The target is the toxin HicA from Candidatus Daviesbacteria.

Target sequence: MASFRPKEIISVLEKFGFIRKRQSGSHVIMYHPNTKITISVPIHTKDIKRGLVMGIIKQAHSTEEEFLKLK

Starting antibody Fv, numbered sequentially along each chain: VH: QVQLLESGGKLVKPGGSLRLSCAASGFTFDFTFSIWIRQAPGKGLEWISYIFPGMGLKIYADSLMGRFTISRDNAKNSLYLQMNSLRTEDTAVYYCARAELVKTNSGQGIHVIKHWGQGTLVTVSS VL: DIVMTQSPLSLPVTPGEPASISCRSSQSLDGDSDFIFLEWYLQKPGQSPQLLIYLVSNRASGVPDRFSGSGSGTDFTLKISRVEAEDAGVYYCMQLSDGKYTFGGGTKVEIK

Co-folded model of the target and the binder:
């Protein structure tokens, strides 16, 4: 399984329409203005753990394949 | 150069159905934020629907009362609007539009509706 | 639903003079986020609309700096510091709220 860095996750979420609402110390809060969905992305790690990556992908109503294409 | 070309507009009787198409070129359509907007003759702009990147989440204006369906075929690089139970008030030029991700001076990424087609005229009349 | 009301409906302007267009929302656009999704569009005669301003005050790429936007809450303004002939057309404000876009009724700018 490919790993994802915080900046990669944030970049894909931006392509899906999420914007950076604020940074809360160790996390960036991503907000989708059309759906009101919020997603918290950790930023003080080299790679985001698999379980959290899969959770983020599910919250974004997407697939791992789509995230890998946009990485 | 990004280009959007609507087609399928024609004269239709009330109660009829019509499918509009929007062909895109000059960009990869795979994961784009795509929108339909209409303008009745001599009137202002009215948003109809959009479709999100990813799983294809679709949102519609309440005024359509479920009569319209947006869809996208990424392999054909095309956006569609299926219009059913047409009424005279649906007479309008229908625009296909595409959002583009832009960065603000502070580095904030945001989608803006930047690319518009030339429109296709739908006339609903007895 | 949020209603967007523009004024004036028609604005004749002499070339080189300033113009100001108002947009008022029926509810505050200050939501739960720090972002106000208020945009301005110009539709020149016989053309499709084009984006001028997003997030209240950010000029889109290629838009001259004579265009500026401002406002908060329910009151928003587009200003043109010195109107040029190519600025003629209908100006629309647009907002995003609850996942839905709403346009104002338009302001027709005419060059006299």
């Amino acid at each position: 399984m490919a790993s994802f860095r915080p900046k990669e996750i944030i970049s894909v979420l931006e392509k899906f329409g999420f914007i950076r609402k604020r940074q809360s110390g160790s996390h960036v809060i991503m907000y989708h203005p059309n759906t009101k969905i919020t997603i918290s992305v950790p930023i003080h790690t080299k790679d985001i753990k698999r379980g959290l990556v899969m959770g983020i992908i599910k919250q974004a109503h997407s697939t791992e394949e789509e995230f890998l294409k946009l990485k | 150069q990004v280009q959007l070309l609507e087609s399928g507009g024609k004269l239709v009787k009330p109660g009829g159905s019509l499918r509009l198409s929007c062909a895109a070129s000059g960009f990869t359509f795979d994961f784009t934020f795509s929108i339909w907007i209409r303008q009745a003759p001599g009137k202002g702009l009215e948003w109809i629907s959009y479709i999100f990147p990813g799983m294809g989440l679709k949102i519609y204006a309440d005024s359509l009362m479920g009569r319209f369906t947006i869809s996208r075929d990424n392999a054909k690089n095309s956006l569609y609007l299926q219009m059913n139970s047409l009424r005279t008030e649906d007479t309008a030029v229908y625009y296909c539009a595409r959002a583009e991700l832009v960065k603000t001076n502070s580095g904030q990424g945001i989608h803006v509706i930047k690319h518009w087609g030339q429109g296709t005229l739908v006339t609903v009349s007895s | 639903d949020i209603v967007m009301t523009q004024s004036p409906l028609s604005l004749p302007v002499t070339p080189g003079e300033p113009a100001s267009i108002s947009c008022r929302s029926s509810q505050s656009l200050d939501g739960d986020s720090d972002f106000i999704f208020l945009e301005w569009y110009l539709q020149k005669p016989g053309q499709s609309p084009q984006l001028l301003i997003y997030l209240v005050s950010n000029r889109a790429s290629g838009v001259p700096d004579r265009f500026s936007g401002s406002g908060s809450g329910t009151d928003f303004t587009l200003k043109i510091s010195r109107v040029e002939a190519e600025d003629a057309g209908v100006y629309y404000c647009m907002q995003l709220s609850d996942g839905k876009y709403t346009f104002g009724g338009g302001t027709k700018v005419e060059i006299k």

Both the structures and the effects on binding described here were computed, and nothing was measured in the laboratory.

## Candidate 1

Heavy Ile110→Lys + light Phe35→Val came out level with the starting design in the prediction. Both positions, in CDR-H3 and CDR-L1 respectively, still lay against target Ile19, which lysine's hydrocarbon stem and a compact valine could plausibly each cover. Light Asp32 gained a salt bridge to target Arg22, while heavy Gln108 stopped packing against target Ile19 and Arg20. The starting design remained the baseline.

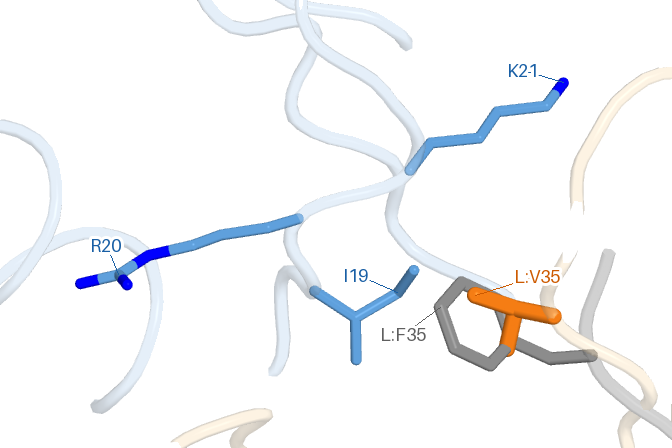
Light Phe35→Val beside target Ile19, Arg20 and Lys21, with the old side chain gray, the new one orange and target residues blue. Here and below, any dashes link polar atoms that lie close in one sampled model; some don't hold up in repeat predictions, and the text doesn't count them.

## Candidate 2

Heavy Pro53→Ile + light Phe35→Tyr was predicted to bind more tightly and became the baseline. Tyrosine kept an aromatic ring against target Ile19. In CDR-H2, the proline had only grazed target Phe16 and the isoleucine made no lasting contact, but neighboring heavy Gly54 gained a backbone hydrogen bond to target Ser62. Removing proline's constraint may have let the loop settle, although neither mutation was tested alone.

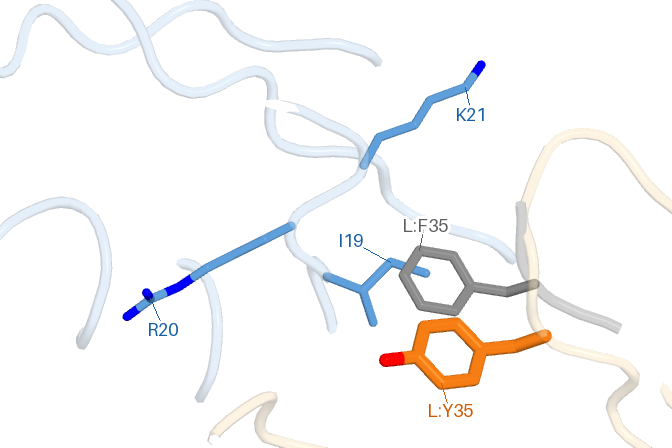
Light Phe35→Tyr with target Ile19, Arg20 and Lys21.

## Candidate 3

With heavy Gly54→Ser + light Tyr101→Ser, predicted binding was essentially unchanged, and the baseline stood. Heavy Ser54 retained the backbone bond to target Ser62, met target Phe16 and hydrogen-bonded to target Glu66. In CDR-L3, the short serine lost the tyrosine's hydrogen bond to target Asn34, and heavy Tyr50 also let go of that asparagine. A gain at one site may have offset a loss at the other.

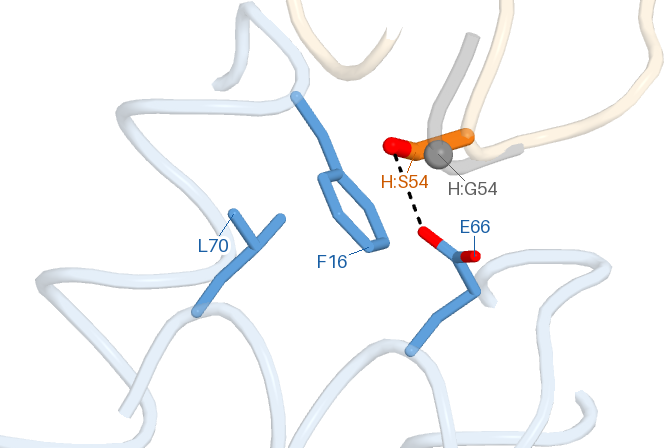
Heavy Gly54→Ser with target Phe16, Glu66 and Leu70.

## Candidate 4

Heavy Asp30→Gln + light Tyr101→Leu came out behind the baseline in the prediction. The CDR-H1 aspartate had merely brushed target Leu70, and glutamine found no steady partner. Leucine, lacking a hydroxyl, could not replace the tyrosine's hydrogen bond to target Asn34, and heavy Tyr50 again lost its hold there. With no new contact to compensate, the loss around this asparagine seemed the likelier cause.

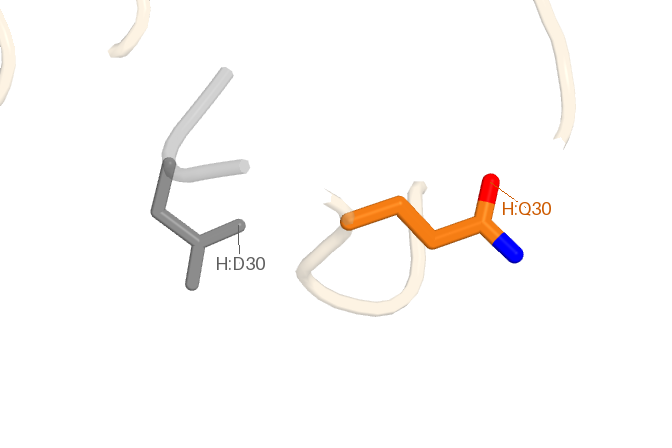
Heavy Asp30→Gln, with the old binder overlaid on the new pose and no target residue near enough to draw.

## Candidate 5

Heavy Leu101→Gln + light Ser33→Gly was expected to be a much weaker binder than the baseline. The CDR-H3 leucine had rested on target Lys15, whereas the polar glutamine only skimmed target Glu14, Lys15 and Gly17. Glycine in CDR-L1 gave up the serine's contact with target Tyr31. The antibody shifted, and heavy Tyr50 and Phe52 left target Asn34. Losing supports on both chains may explain the size of the drop.

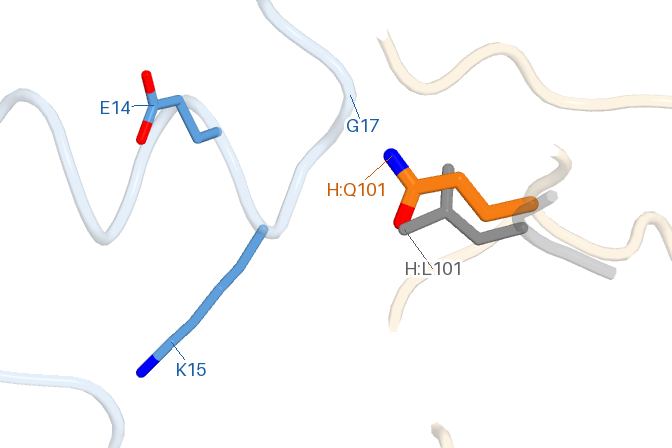
Heavy Leu101→Gln with target Glu14, Lys15 and Gly17, the old binder overlaid on the new pose.

## Candidate 6

The prediction put heavy Phe52→Thr + heavy Gln108→Tyr behind the baseline. The CDR-H2 phenylalanine had spanned target Phe16, His32 and Asn34, while the smaller threonine hardly reached target His32 and Thr35. In CDR-H3, tyrosine still lay on target Arg20 but lost the glutamine's hydrogen bond to that residue's backbone and its contact with target Ile19. Either loss could have mattered.

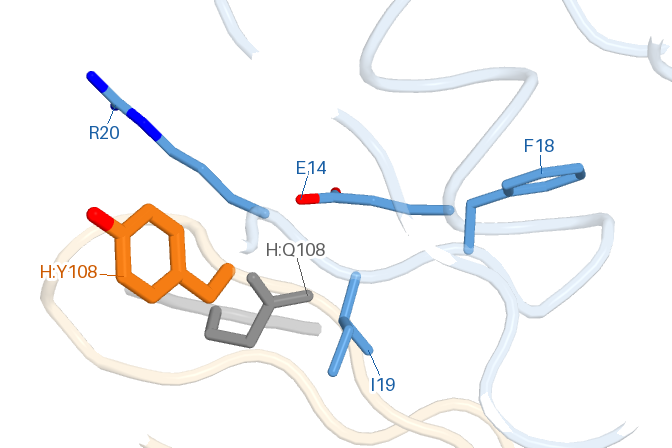
Heavy Gln108→Tyr with target Glu14, Phe18, Ile19 and Arg20.

## Candidate 7

Light Phe37→Tyr + light Tyr101→Met was predicted to bind more weakly than the baseline. The new CDR-L1 tyrosine stayed on target Pro33 and also touched target Asn34. Methionine, however, did not replace the hydrogen bond from light Tyr101 to that asparagine, and the pose moved, taking heavy Tyr50 and Phe52 off it too. As with leucine, a nonpolar side chain seemed a poor substitute beside the target's amide.

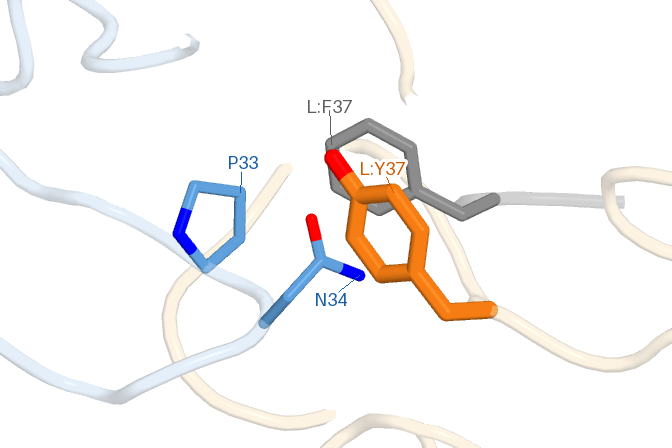
Light Phe37→Tyr with target Pro33 and Asn34.

## Candidate 8

Heavy Phe33→Gln + heavy Leu57→Ile came out ahead in the prediction, and both mutations entered the baseline. In CDR-H2, isoleucine sat against target Thr35, which leucine had scarcely reached, perhaps because branching nearer the backbone fitted better. The CDR-H1 glutamine lightly touched target Asn34, where phenylalanine had made no stable contact. Light Leu96 gained packing on target Pro33. Heavy Tyr50 lost its hydrogen bond to target Asn34, so that particular bond appeared dispensable.

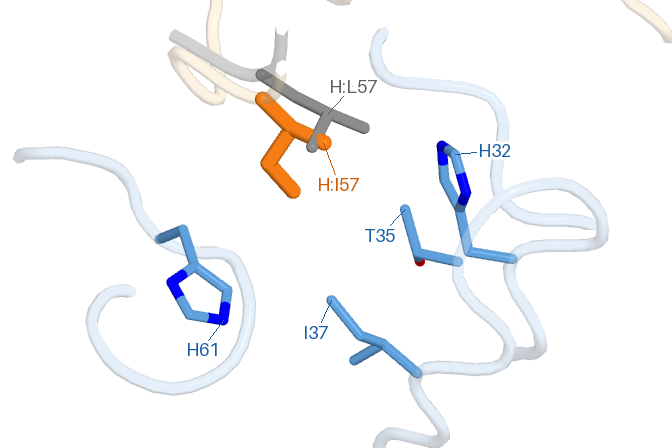
Heavy Leu57→Ile with target His32, Thr35, Ile37 and His61.

## Candidate 9

Light Gly31→Val + light Asp32→Ser left predicted binding about where it was, and neither was kept. Position 31 of this CDR-L1 pair stayed clear of the target. The aspartate had been at the edge of contact with target Lys21, while serine made a backbone hydrogen bond to it and leaned on target Tyr31. These added contacts brought no evident benefit.

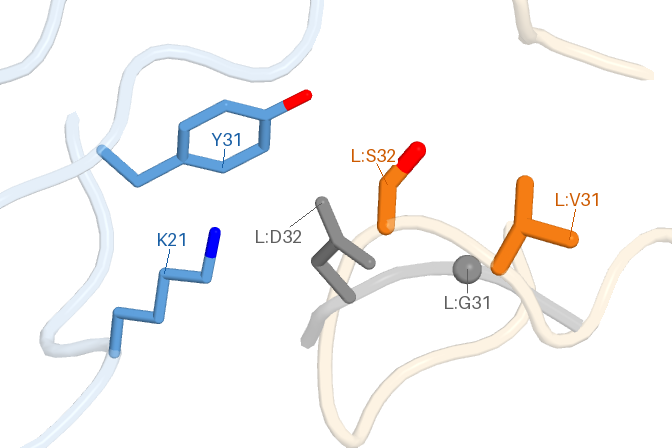
Light Asp32→Ser + light Gly31→Val with target Lys21 and Tyr31.

## Candidate 10

Heavy Gly54→Asn + heavy Gly109→Ser was expected to be a stronger binder and became the baseline. Like serine before it, Asn54 preserved the backbone bond to target Ser62 while adding contact with target Phe16 and a hydrogen bond to target Glu66. A small hydrogen-bond donor seemed well suited to reaching that carboxylate. In CDR-H3, Ser109 settled against target Glu14, which glycine had only grazed, although heavy Lys103 lost its salt bridge there. The two mutations' contributions could not be separated.

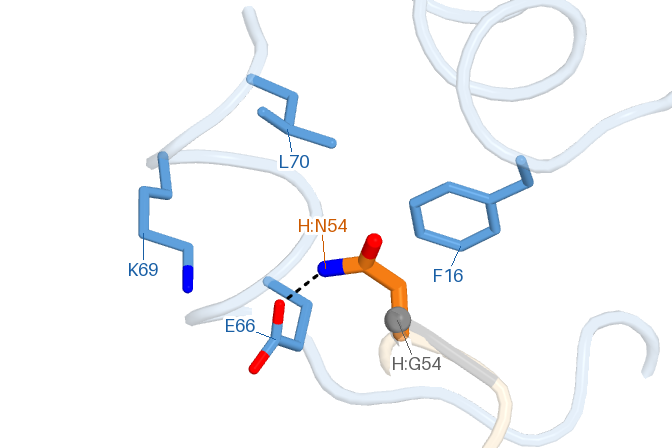
Heavy Gly54→Asn with target Phe16, Glu66, Lys69 and Leu70.

## Candidate 11

Heavy Phe31→His + heavy Leu101→Gly fell behind the baseline in the prediction. Histidine kept the CDR-H1 ring's contacts with target Lys15 and Leu70, but glycine had nothing to replace the leucine's packing along target Glu14 and Lys15. Heavy His111 also lost a hydrogen bond to the backbone of target Gly17. The missing leucine was the more obvious explanation, though the more polar ring may have contributed.

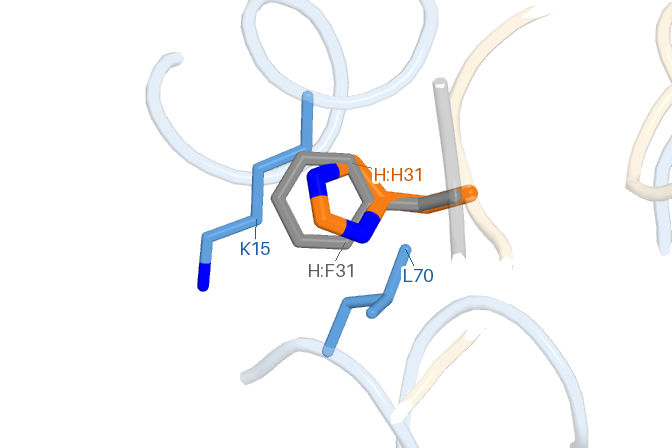
Heavy Phe31→His with target Lys15 and Leu70.

## Candidate 12

For light Gly31→Val + light Ile36→Thr, the prediction was a tie, so the baseline stayed. Valine just reached target Tyr31, and neither residue at light position 36 engaged the target. Nearby, light Phe37 picked up target Ile19 and light Ser97 made a backbone hydrogen bond to target Lys36, while light Leu96 left target Pro33. Both CDR-L1 mutations appeared tolerable.

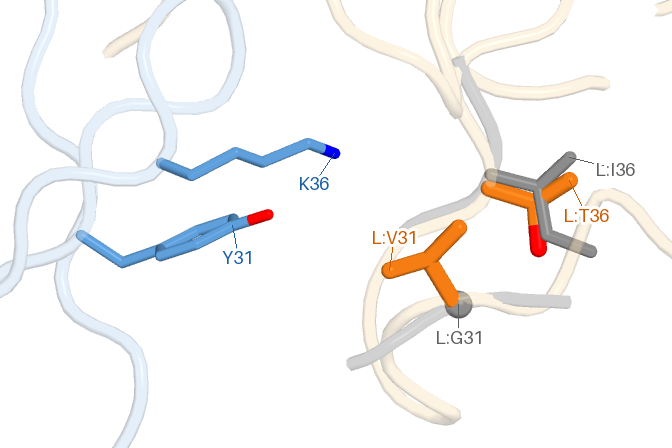
Light Gly31→Val + light Ile36→Thr with target Tyr31 and Lys36.

## Candidate 13

Heavy Met55→Gly + heavy Gln108→Arg was expected to be a weaker binder than the baseline. The flexible CDR-H2 methionine had nestled among target Phe16, Phe18, His32 and Ala60, and glycine left that largely hydrophobic patch unfilled. Arginine lost the glutamine's contact with target Ile19 and its bond to the backbone of target Arg20, possibly because the two positive charges repelled. Either mutation could explain the decline.

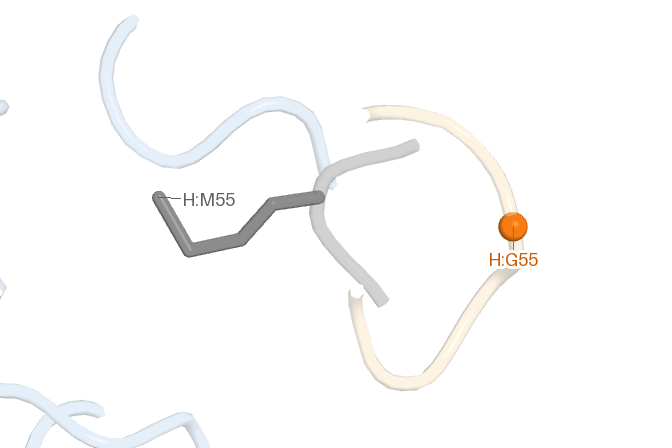
Heavy Met55→Gly, with the old binder overlaid on the new pose and no target residue within drawing range.

## Candidate 14

Heavy Asp30→Ser + heavy Met55→Gly also came out behind in the prediction. Heavy position 30 had no steady target contact before or after, which pointed toward the loss of methionine from the patch around target Phe16 and Phe18. Heavy Ile53 moved onto target Phe16, but heavy Asn54 left it, heavy Phe52 left target Asn34 and heavy Phe31 left target Lys15.

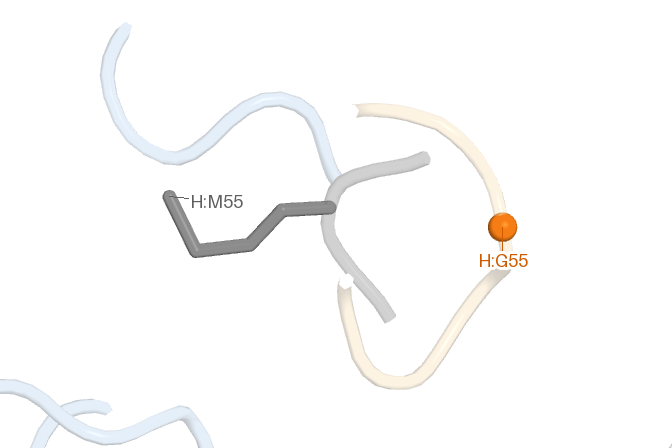
Heavy Met55→Gly, shown by laying the old binder onto the new pose, with no target residue close enough to include.

## Candidate 15

Weaker binding than the baseline was predicted for heavy Met55→Gly + light Ile36→Thr. The light mutation again made no contact and had been tolerated in candidate 12. The methionine's packing disappeared, the pose shifted, and heavy Phe31, Phe52 and Asn54 lost the same contacts as in candidate 14. Three declines with different accompanying mutations strongly suggested that heavy Met55 anchored this side of the interface.

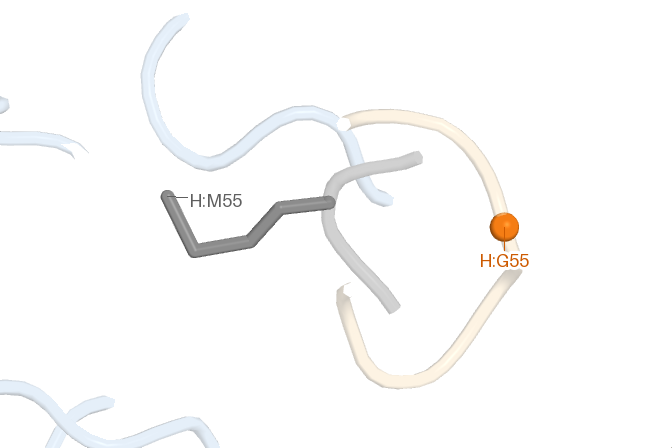
Heavy Met55→Gly in an overlay of the old binder on the new pose, with no target residue near enough to show.

## Candidate 16

Light Asp98→Glu + light Gly99→Leu was predicted to bind more weakly than the baseline. In CDR-L3, the longer glutamate turned a marginal contact with target Lys36 into a salt bridge. Leucine lay against target Thr35, where glycine had only brushed target Asn34. Heavy His111 lost its bond to the backbone of target Gly17, but the local gains left the outcome poorly explained. Replacing a flexible glycine may have strained the loop.

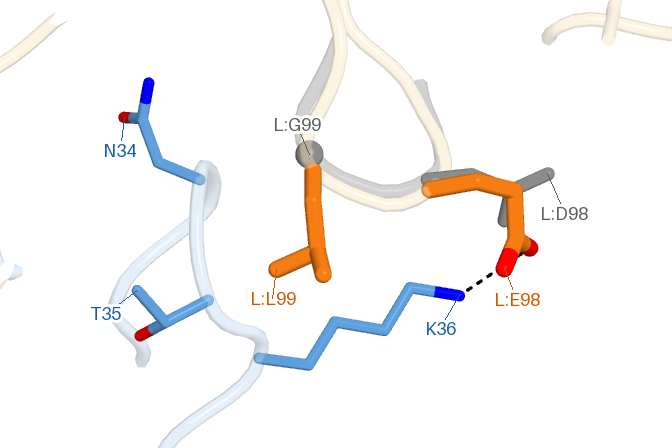
Light Gly99→Leu + light Asp98→Glu with target Asn34, Thr35 and Lys36.

## Candidate 17

Light Asp32→Glu + light Phe37→Tyr drew level with the baseline in the prediction and was not adopted. Glutamate gave up the aspartate's backbone hydrogen bond to target Lys21 and only skimmed that lysine and target Tyr31. Tyrosine covered target Pro33 as phenylalanine had. Its apparent tolerance here suggested that light Tyr101→Met was the more costly mutation in candidate 7.

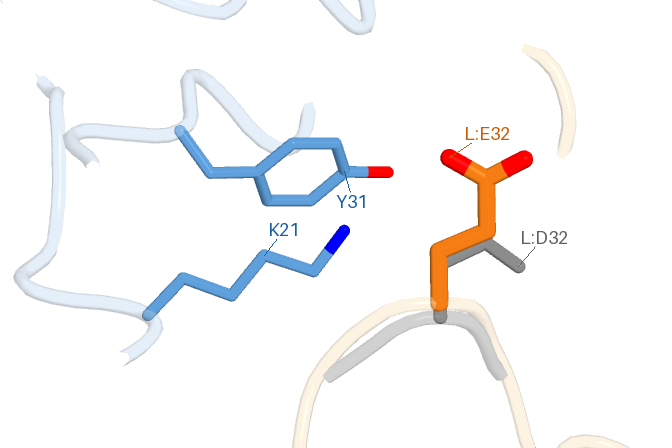
Light Asp32→Glu with target Lys21 and Tyr31.

## Candidate 18

Heavy Phe52→Pro + heavy Leu101→Val came out behind the baseline in the prediction. Of the ring's contacts with target Phe16, His32 and Asn34, proline retained only a faint touch on the histidine. Valine was hydrophobic but apparently too short to reach target Glu14 and Lys15. Heavy Ser109 also left target Glu14, and heavy His111 lost its bond to the backbone of target Lys15.

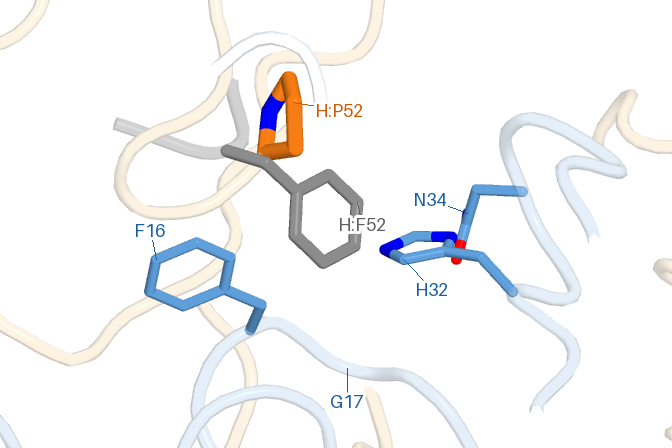
Heavy Phe52→Pro with target Phe16, Gly17, His32 and Asn34.

## The final design

Candidate 10 was the best overall, far ahead of the starting design in the prediction and with a confidently modelled interface. It carried heavy Phe33→Gln + Pro53→Ile + Gly54→Asn + Leu57→Ile + Gly109→Ser, together with light Phe35→Tyr.

Final sequence: VH: QVQLLESGGKLVKPGGSLRLSCAASGFTFDFTQSIWIRQAPGKGLEWISYIFINMGIKIYADSLMGRFTISRDNAKNSLYLQMNSLRTEDTAVYYCARAELVKTNSGQSIHVIKHWGQGTLVTVSS VL: DIVMTQSPLSLPVTPGEPASISCRSSQSLDGDSDYIFLEWYLQKPGQSPQLLIYLVSNRASGVPDRFSGSGSGTDFTLKISRVEAEDAGVYYCMQLSDGKYTFGGGTKVEIK

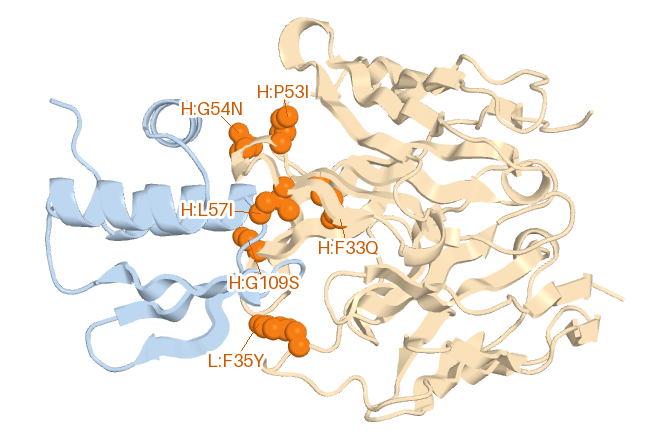
The final complex, with the target pale blue, the binder pale orange and side chains that differ from the start as orange spheres.

## What the predictions favored

The clearest preference was for hydrophobic bulk around target Phe16, Phe18, His32 and Ala60, supplied by heavy Met55 with the aromatic heavy Phe52 alongside. Heavy Leu101 along target Glu14 and Lys15 appeared to need both its length and its nonpolar character. Every candidate that replaced one of these three fell behind, though always with a second mutation present.

Around this core, the predictions favored a small hydrogen-bond donor at heavy 54 facing target Glu66, isoleucine at heavy 57 against target Thr35, and serine at heavy 109 against target Glu14, each adopted as part of a pair. They also favored keeping heavy Gln108 bonded to the backbone of target Arg20 and light Tyr101 bonded to target Asn34. Light 37 accepted either phenylalanine or tyrosine over target Pro33, and light 35 ended as tyrosine on target Ile19, while light 31, 32 and 36 seemed permissive.

On this evidence, the mutations to avoid were those that shrank the three core side chains or made them polar, put leucine or methionine at light 101, or put tyrosine or arginine at heavy 108. Candidates that added a salt bridge at the rim, to target Arg22 or Lys36, showed no predicted gain.